# Reading a minibinder's interface with a DUF29 protein

A tyrosine on a loop stands out in the otherwise mostly helical site on our target, a DUF29 family protein from Cyanophyceae. The helices beside it offer a long run of nonpolar side chains interspersed with charged ones.

The target sequence: MEEILTLHELLLAGDVNRALAIVEEMEEMGLTAIRNRIRSYSKILLIHLIKQAAEKRSTRSWELSIQNSVDEILNTNQRSAGSYYIKRDELTAILEKVYGLALKAAAIEAFEGRHEAEELAAMVDRPEILQQALKMIAPEQ

The starting minibinder, 94 residues long: SEELRETNRSLAEIITRLYAMASDGMVYGLVDYWYAKDDPNAEGYAELGERRGRKFRRALLKILVLVIETYQANGNAGDKTAQEYYAWAKRELA

Computed backbone of the complex, before any changes:
């Protein structure tokens, strides 16, 4: 990783200000990766909540996918000291941002793909699904 | 001097941030970031991410030891927080 080598060289050279800048960049990279991981599992979560709502049923496989996605989001978001990287407002924004993609993906699977995404959208309550997802993944702040 | 005070402030801040990254899940986020640049399929990388995360964490710990030694030599040998982080980092590297 280039950042580690650069950081080591800057510290040996006594260029502490540039070394601090590298450390700050490394933190932002880490937060970006955490957001991306949470976003990926949030999409999977929403796909299955949409399928459940549209088909008015559930399967053991869908319930396992939901539980796994929630567990991965909570584990990724937890700091070692018991606080959280991504707060409720940002989790809401993530869910809102990926909902359209989750809906399109759900339309491929739900009802054996017989419905377009717009038709599937009419069968479900977006605000209710988003609130359901948020309750599952938003820790007490 | 003002330059010396700024250098010590920056060293202390680097120490705090490196300690947080090495003692927290942030280190695995950094590995995931680099992993996503090479292959965005995340599922196959969980085991590789853990191994790379341990290697990266070890590199961070070595840098943290270097910065603390520099900070202590720069007139801060009595800083108890730096002493605590130093002892911790040496134990993790053992």
């Amino acid at each position: 990783m280039e950042e580690i080598l650069t950081l080591h060289e800057l510290l040996l050279a006594g260029d502490v200000n540039r070394a601090l800048a590298i450390v700050e960049e490394m933190e932002e990279m880490g937060l970006t990766a955490i957001r991306n991981r949470i976003r990926s599992y949030s999409k999977i979560l929403l796909i299955h909540l949409i399928k459940q709502a549209a088909e008015k049923r559930s399967t053991r496989s869908w319930e396992l996918s939901i539980q796994n996605s929630v567990d991965e989001i909570l584990n990724t978001n937890q700091r070692s000291a018991g606080s959280y990287y991504i707060k409720r407002d940002e989790l809401t924004a993530i869910l809102e941002k990926v909902y359209g993609l989750a809906l399109k993906a759900a339309a491929i699977e739900a009802f054996e793909g017989r419905h377009e995404a717009e038709e599937l959208a009419a069968m479900v309550d977006r605000p209710e699904i988003l609130q359901q997802a948020l309750k599952m993944i938003a820790p007490e702040q | 001097s003002e330059e010396l005070r700024e250098t010590n402030r920056s060293l202390a801040e680097i120490i705090t941030r490196l300690y947080a990254m090495a003692s927290d899940g942030m280190v695995y986020g950094l590995v995931d970031y680099w992993y996503a640049k090479d292959d965005p399929n995340a599922e196959g990388y969980a085991e590789l991410g853990e191994r790379r995360g341990r290697k990266f964490r070890r590199a961070l710990l070595k840098i943290l030891v270097l910065v603390i030694e520099t900070y202590q030599a720069n007139g801060n040998a009595g800083d108890k927080t730096a002493q605590e982080y130093y002892a911790w980092a040496k134990r993790e590297l053992a």

Every structure and binding outcome here comes from computation, not experiment. Each mutant is built on the best design so far, the incumbent, and compared with it. Swaps are always in the binder, and target residues are marked as such.

## S10L and D24S

Binder S10 hydrogen-bonds to target N17, and loop residue D24 to target Y85. Do S10L and D24S cost us anything in binding?

No, predicted binding holds, and the start remains the incumbent. L10 gives up its hydrogen bond but rests against target V16 and N17, while S24 keeps the bond to target Y85, which apparently needs no negative charge.

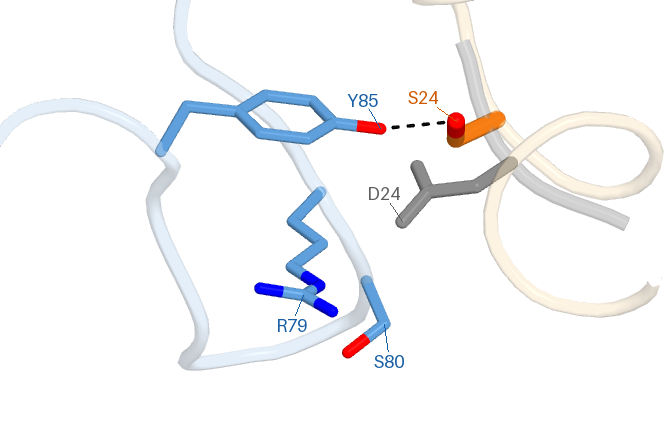
D24S beside target R79, S80 and Y85, with the old side chain gray, the new one orange and target residues blue. Throughout, dashed lines are the polar contacts of just the one model drawn; only those that persist from model to model count as bonds in the text.

## E6R, D24T, W34Y and F56D

Binder E6 grazes target N17, D24 bonds to target Y85, W34 meets target M1 and E3, and F56 covers target M1, I4 and M26. Would E6R, D24T, W34Y and F56D together be expected to raise or lower binding?

Neither, most likely, so none is kept. R6 makes no lasting contact, T24 preserves its hydrogen bond, and Y34 loses one to target E3 but reaches target M29. D56 still touches target M1 and I4, hinting that a ring is dispensable there.

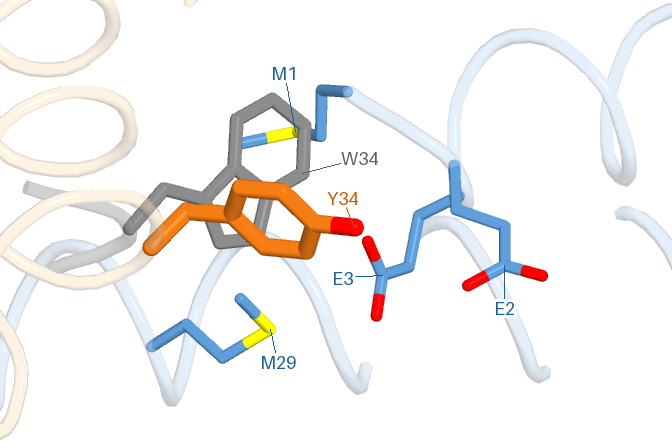
W34Y with target M1, E3 and M29.

## R17P and L30V

On binder helix 1, R17 lies against target V23 and forms salt bridges with target E24 and E27. On helix 2, L30 touches target M26, M29 and G30. Is the R17P, L30V mutant affinity-enhancing, affinity-reducing or neutral?

Affinity-reducing, by prediction. P17 retains only target V23, and the shorter V30 hardly reaches its partners. Proline also strains helices, though either swap could be responsible.

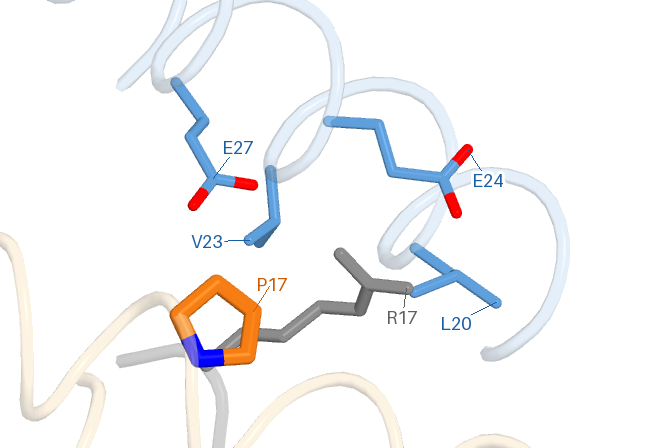
R17P with target V23, E24 and E27.

## R17M and L30E

Binder R17 again starts out paired with the target's glutamates, and L30 against target M26, M29 and G30. With R17M and L30E, is binding tightened or loosened?

Loosened, as modelled. M17 lies along target V23, E24 and E27 without salt bridges, and E30 makes no lasting contact. A carboxylate probably suits leucine's nonpolar patch poorly, but its effect is not isolated.

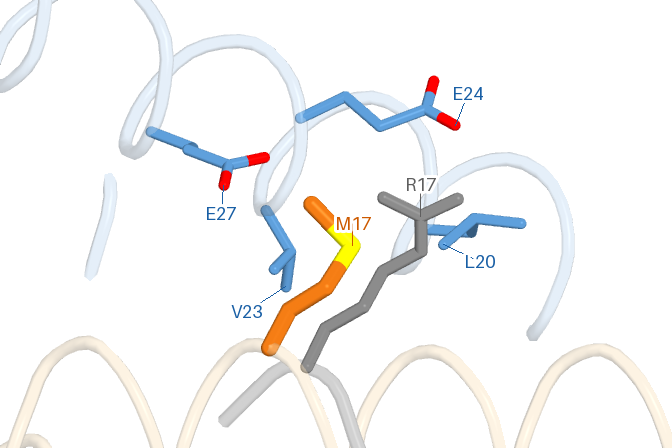
R17M with target V23, E24 and E27.

## I14K

Binder I14 nestles among target A19, L20 and V23. Does the I14K mutant gain or lose affinity?

It loses a great deal of predicted affinity, and the binder can no longer be placed reliably. The likely cause is a charge pushed into a nonpolar patch with nothing to compensate it.

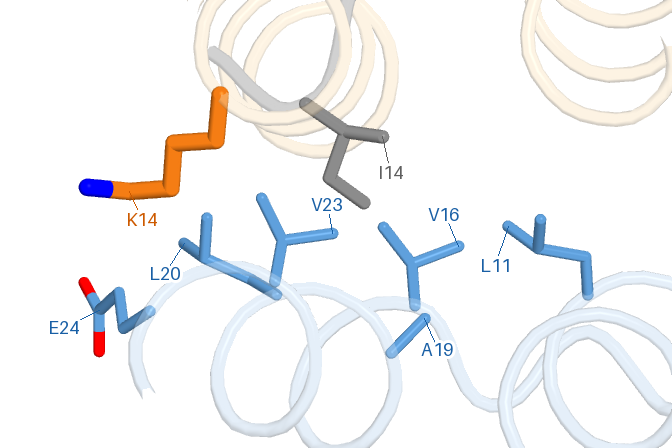
I14K laid onto the earlier design's pose, near target A19, L20 and V23.

## E13L

Binder E13 touches target L20 and sits near the like charge of target E24. Does E13L cost us any binding?

No cost is predicted, nor any gain, so the incumbent stands. L13 keeps the contact with target L20 and removes the repulsion, which was perhaps weak to begin with.

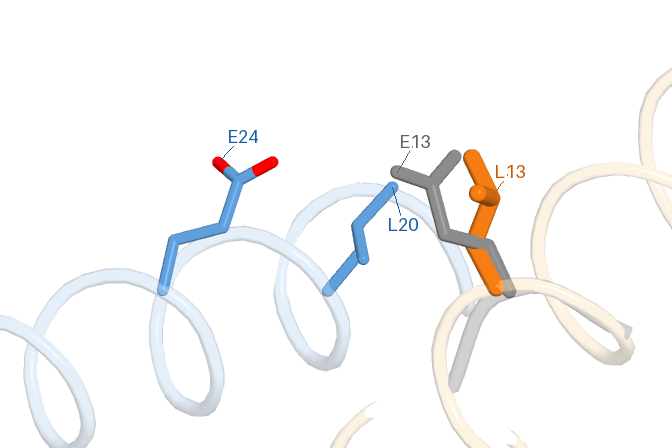
E13L with target L20 and E24.

## G49R

G49, on binder helix 3, has no consistent contact with the target. Relative to the incumbent, should G49R raise or lower binding?

Raise it, the prediction says, and this mutant becomes the incumbent. R49 sits near target R37, a like charge, which does not explain the gain. Binder P40 now meets target S40 and Y41, so the benefit may be indirect, perhaps from a firmer helix positioning that loop.

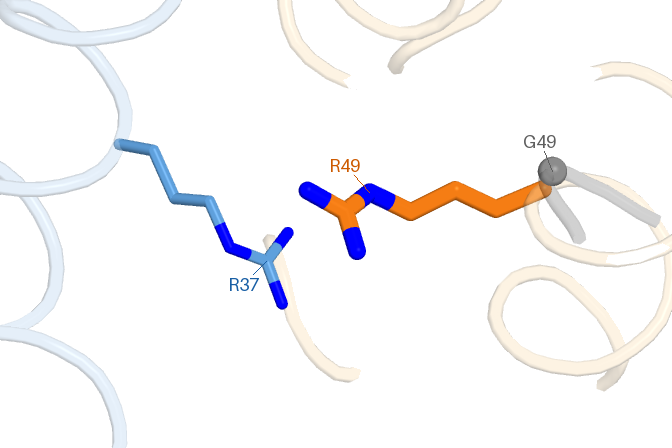
G49R with target R37.

## S23H

Binder S23, at the end of helix 1, just brushes target S80. Would you class S23H as affinity-enhancing, affinity-reducing or neutral?

Neutral in the computed ranking, and it is not kept. H23 makes a backbone hydrogen bond with target S80, but contacts at binder D24 and P40 lapse, possibly cancelling the benefit.

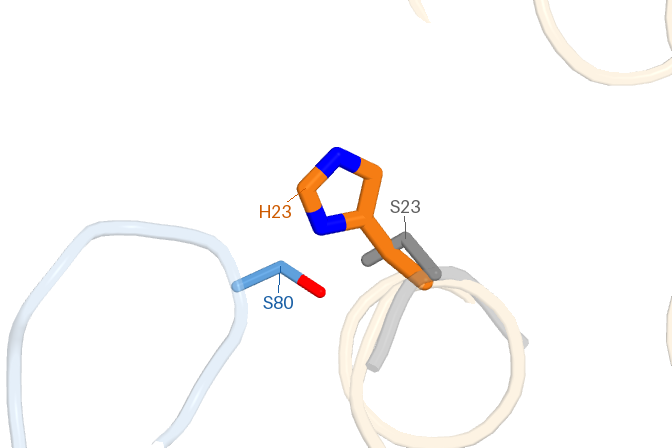
S23H with target S80.

## G29L

Binder G29, on helix 2, lightly touches target G30, A33 and I34. Does G29L tighten or loosen binding?

It loosens it, by the look of the model. L29 reaches target I34 and T76, but binder M26 loses target I34 and its backbone hydrogen bond with target Y85. Leucine seems too bulky where the helices pass so closely.

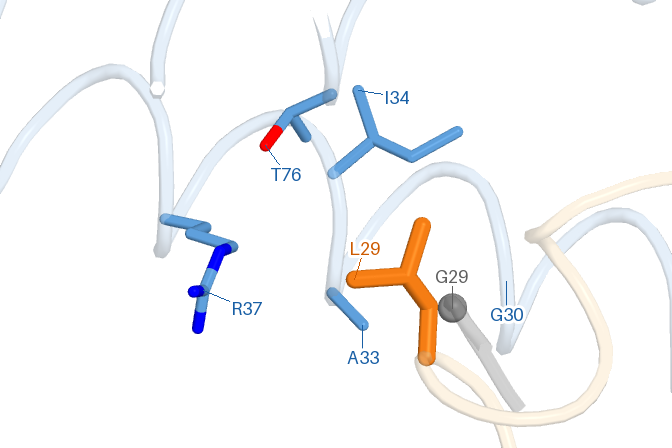
G29L with target G30, A33, I34 and T76.

## M26Y

Binder M26 lies against target G30, I34 and Y85, with a backbone hydrogen bond to the last. Does M26Y gain or lose affinity?

It is predicted to lose heavily. Y26 keeps target G30 and Y85 and hydrogen-bonds to the backbone of target E27 and L31, but leaves target I34, while binder M21 slips off target M26. Accommodating the hydroxyl may distort the fit, though the contacts hardly explain so large a drop.

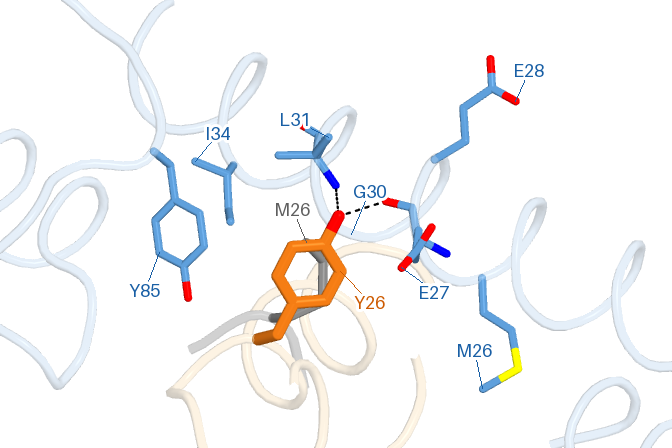
M26Y with target E27, G30, L31, I34 and Y85.

## S10I, L18W, P40F and N41I

Binder S10 bonds to target N17, and L18 touches target V23. In a binder loop, P40 rests on target S40 and Y41, and N41 bonds to that tyrosine. Do S10I, L18W, P40F and N41I cost us binding?

Yes, predicted binding falls sharply, with no dependable arrangement of the complex. Added bulk and the removal of hydrogen-bonding side chains are both plausible causes, and no single swap can be blamed.

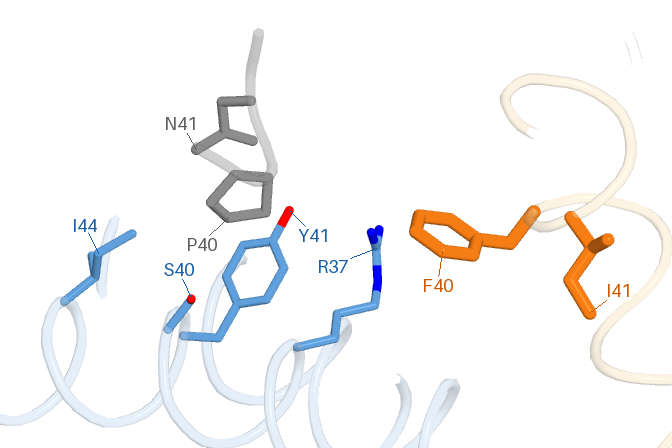
P40F and N41I laid onto the earlier design's pose, near target S40, Y41 and I44.

## I14W, M21W, D38S and R49Y

Binder I14 contacts target A19 and L20, M21 meets target M26 and E27, D38 skims target S40, and R49 neighbours target R37. Would you expect I14W, M21W, D38S and R49Y to raise or lower binding?

Lower it greatly, according to the model, which finds no convincing placement. The tryptophans may overcrowd the contact face of helix 1, although losing R49 could also matter.

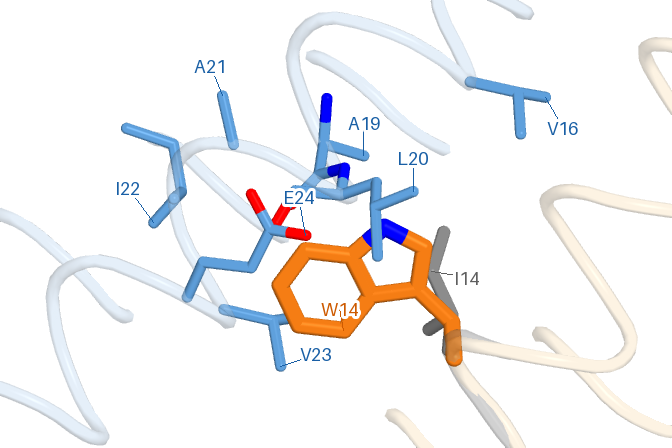
I14W laid onto the earlier design's pose, near target A19, L20 and V23.

## M26F, G29A, W34Y and P40E

Binder M26 and G29 face the area around target G30 and I34, W34 meets target M1, E3 and M29, and P40 touches target S40 and Y41. Are M26F, G29A, W34Y and P40E together enhancing, reducing or neutral for affinity?

Neutral, as computed, so the incumbent stays. F26 spreads over target E27, G30, L31, I34 and Y85, A29 settles against target G30 and I34, and Y34 hydrogen-bonds to target E3. E40 only grazes target R37, so gains on the helix may offset losses in the loop.

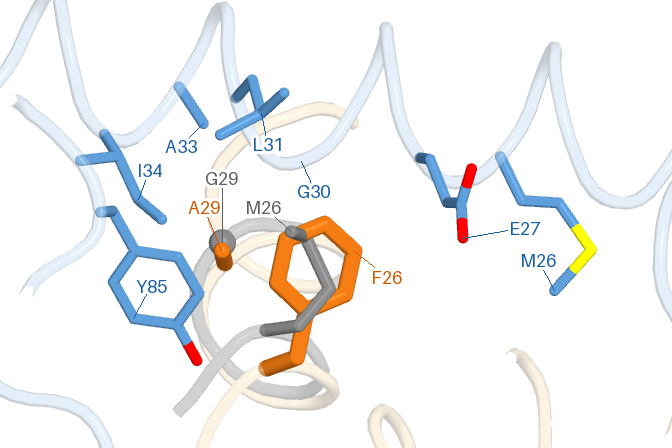
M26F and G29A with target E27, G30, I34 and Y85.

## D32E

Binder D32 forms a salt bridge with target R37. With D32E, is binding tightened or loosened?

Loosened, in the prediction. The bridge survives, but binder P40 loses target S40 and Y41, and binder W34 loses target M29. Fitting in the extra methylene probably shifts the neighbouring surfaces.

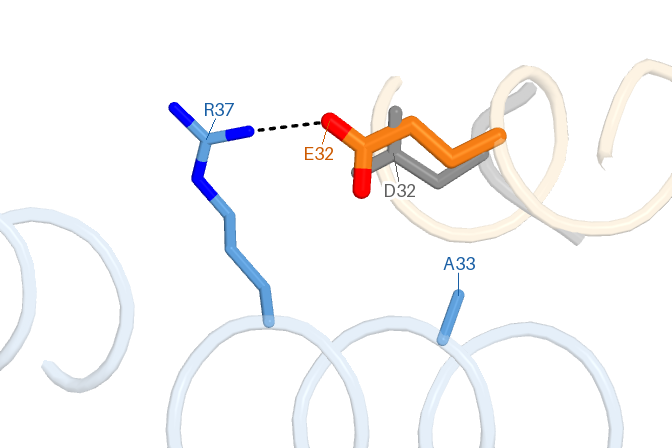
D32E with target A33 and R37.

## D24S and F56I

Binder D24 touches target R79 and S80 and bonds to target Y85, while F56 covers target M1, I4 and M26. Does a mutant with D24S and F56I gain or lose affinity?

It gains predicted affinity, and both swaps join the incumbent. S24 keeps the hydrogen bond, I56 retains target M1 and I4, and binder W34 now reaches target I4 too. Since D24S was earlier part of a neutral pair, a better fit by isoleucine is a tempting explanation, but neither swap is tested alone.

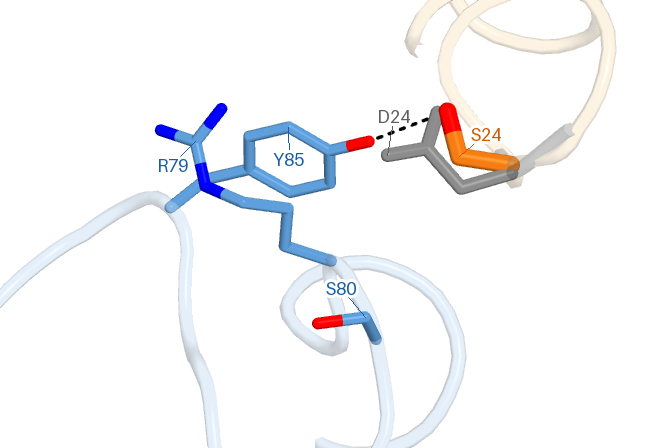
D24S with target R79, S80 and Y85.

## M26F, G29S, W34F and V67A

Binder M26 contacts target G30, L31, I34 and Y85, with G29 hovering alongside. Binder W34 hydrogen-bonds to target E3, and V67 touches target L11. Do M26F, G29S, W34F and V67A cost us anything?

No, modelled binding improves, and all four are carried forward. F26 meets target E27, G30, I34 and Y85, S29 fits against target G30 and I34, and F34 keeps target M1 and M29 without the hydrogen bond. A67 scarcely reaches target L11, and S24 loses its bond to target Y85. A snugger helix 2 may outweigh those losses, but credit belongs to the group.

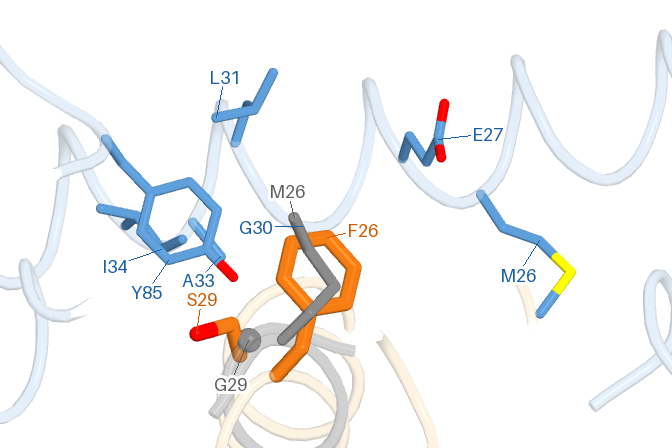
M26F and G29S with target E27, G30, I34 and Y85.

## R17Y

Binder R17 still leans on target V23 and bridges to target E24 and E27. Should R17Y raise or lower binding relative to the incumbent?

Neither; predicted binding is about unchanged, and arginine stays. Y17 lies across target L20, V23, E24 and E27, suggesting that broad ring contact can stand in for the salt bridges.

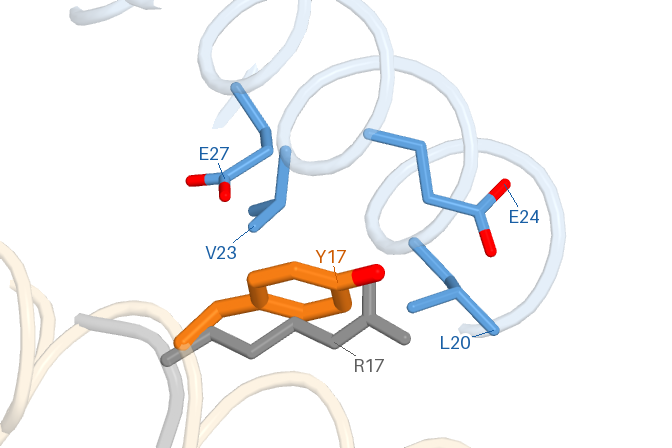
R17Y with target L20, V23, E24 and E27.

## F26N, S29G, F34W and A82V

Binder F26 and S29 share target G30 and I34, F34 meets target M1 and M29, and A82 lies off the interface. How would you classify F26N, S29G, F34W and A82V together: enhancing, reducing or neutral?

Strongly affinity-reducing, by prediction. N26 and G29 make only glancing contact, W34 regains its bond to target E3, and V82 stays clear. Because earlier incumbents carry G29 and W34, suspicion falls mainly on the small, polar N26, though it is not isolated.

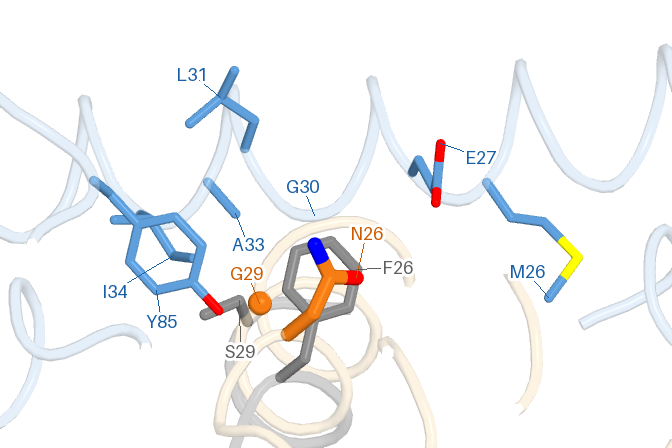
F26N and S29G with target E27, G30, I34 and Y85.

## P40E

Binder P40 sits against target S40, Y41 and I44. Is binding tightened or loosened by P40E?

Loosened, going by the model. E40 gains a salt bridge with target R37 but abandons proline's contacts, and binder N41 loses its hydrogen bond to target Y41. The new charge pair seems a poor trade for a well-seated loop.

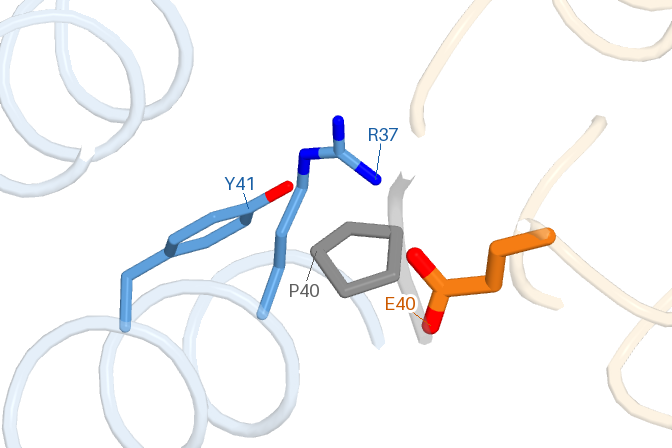
P40E near target R37 and Y41, with the old binder laid onto the new pose.

## What this target wants

The best design overall is the M26F, G29S, W34F and V67A mutant, which inherits G49R, D24S and F56I. Its predicted binding is far better than the start's, and its interface is modelled with confidence.

Its sequence: SEELRETNRSLAEIITRLYAMASSGFVYSLVDYFYAKDDPNAEGYAELRERRGRKIRRALLKILVLAIETYQANGNAGDKTAQEYYAWAKRELA

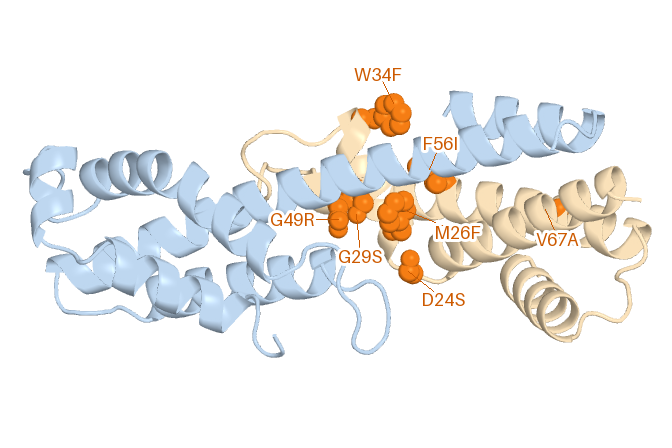
The final complex, with the target pale blue, the binder pale orange and side chains that differ from the start as orange spheres.

On binder helix 1, the predictions favor medium-sized nonpolar residues at 14, 18 and 21, facing the target stretch from A19 to E27. Position 17 accepts arginine or tyrosine, and 13 accepts glutamate or leucine. On helix 3, they favor arginine over glycine at 49, with aliphatic residues from 56 to 66 covering target I4, L7, L11 and L12.

On binder helix 2, the favored combination has phenylalanine at 26 against target G30, I34 and Y85, a small residue at 29, leucine at 30 and an aromatic ring at 34. Aspartate at 32 pairs with target R37, while binder P40 and N41 seat the following loop on target Y41.

The predictions argue against lysine at binder position 14, tyrosine at 26, leucine at 29 and glutamate at 32 or 40. Less certainly, since these come with other swaps, they disfavor proline at 17, asparagine at 26, valine or glutamate at 30, and tryptophan on the contact face of helix 1. Overall, they favor preserving a close fit over adding a hydrogen bond or salt bridge that disturbs it.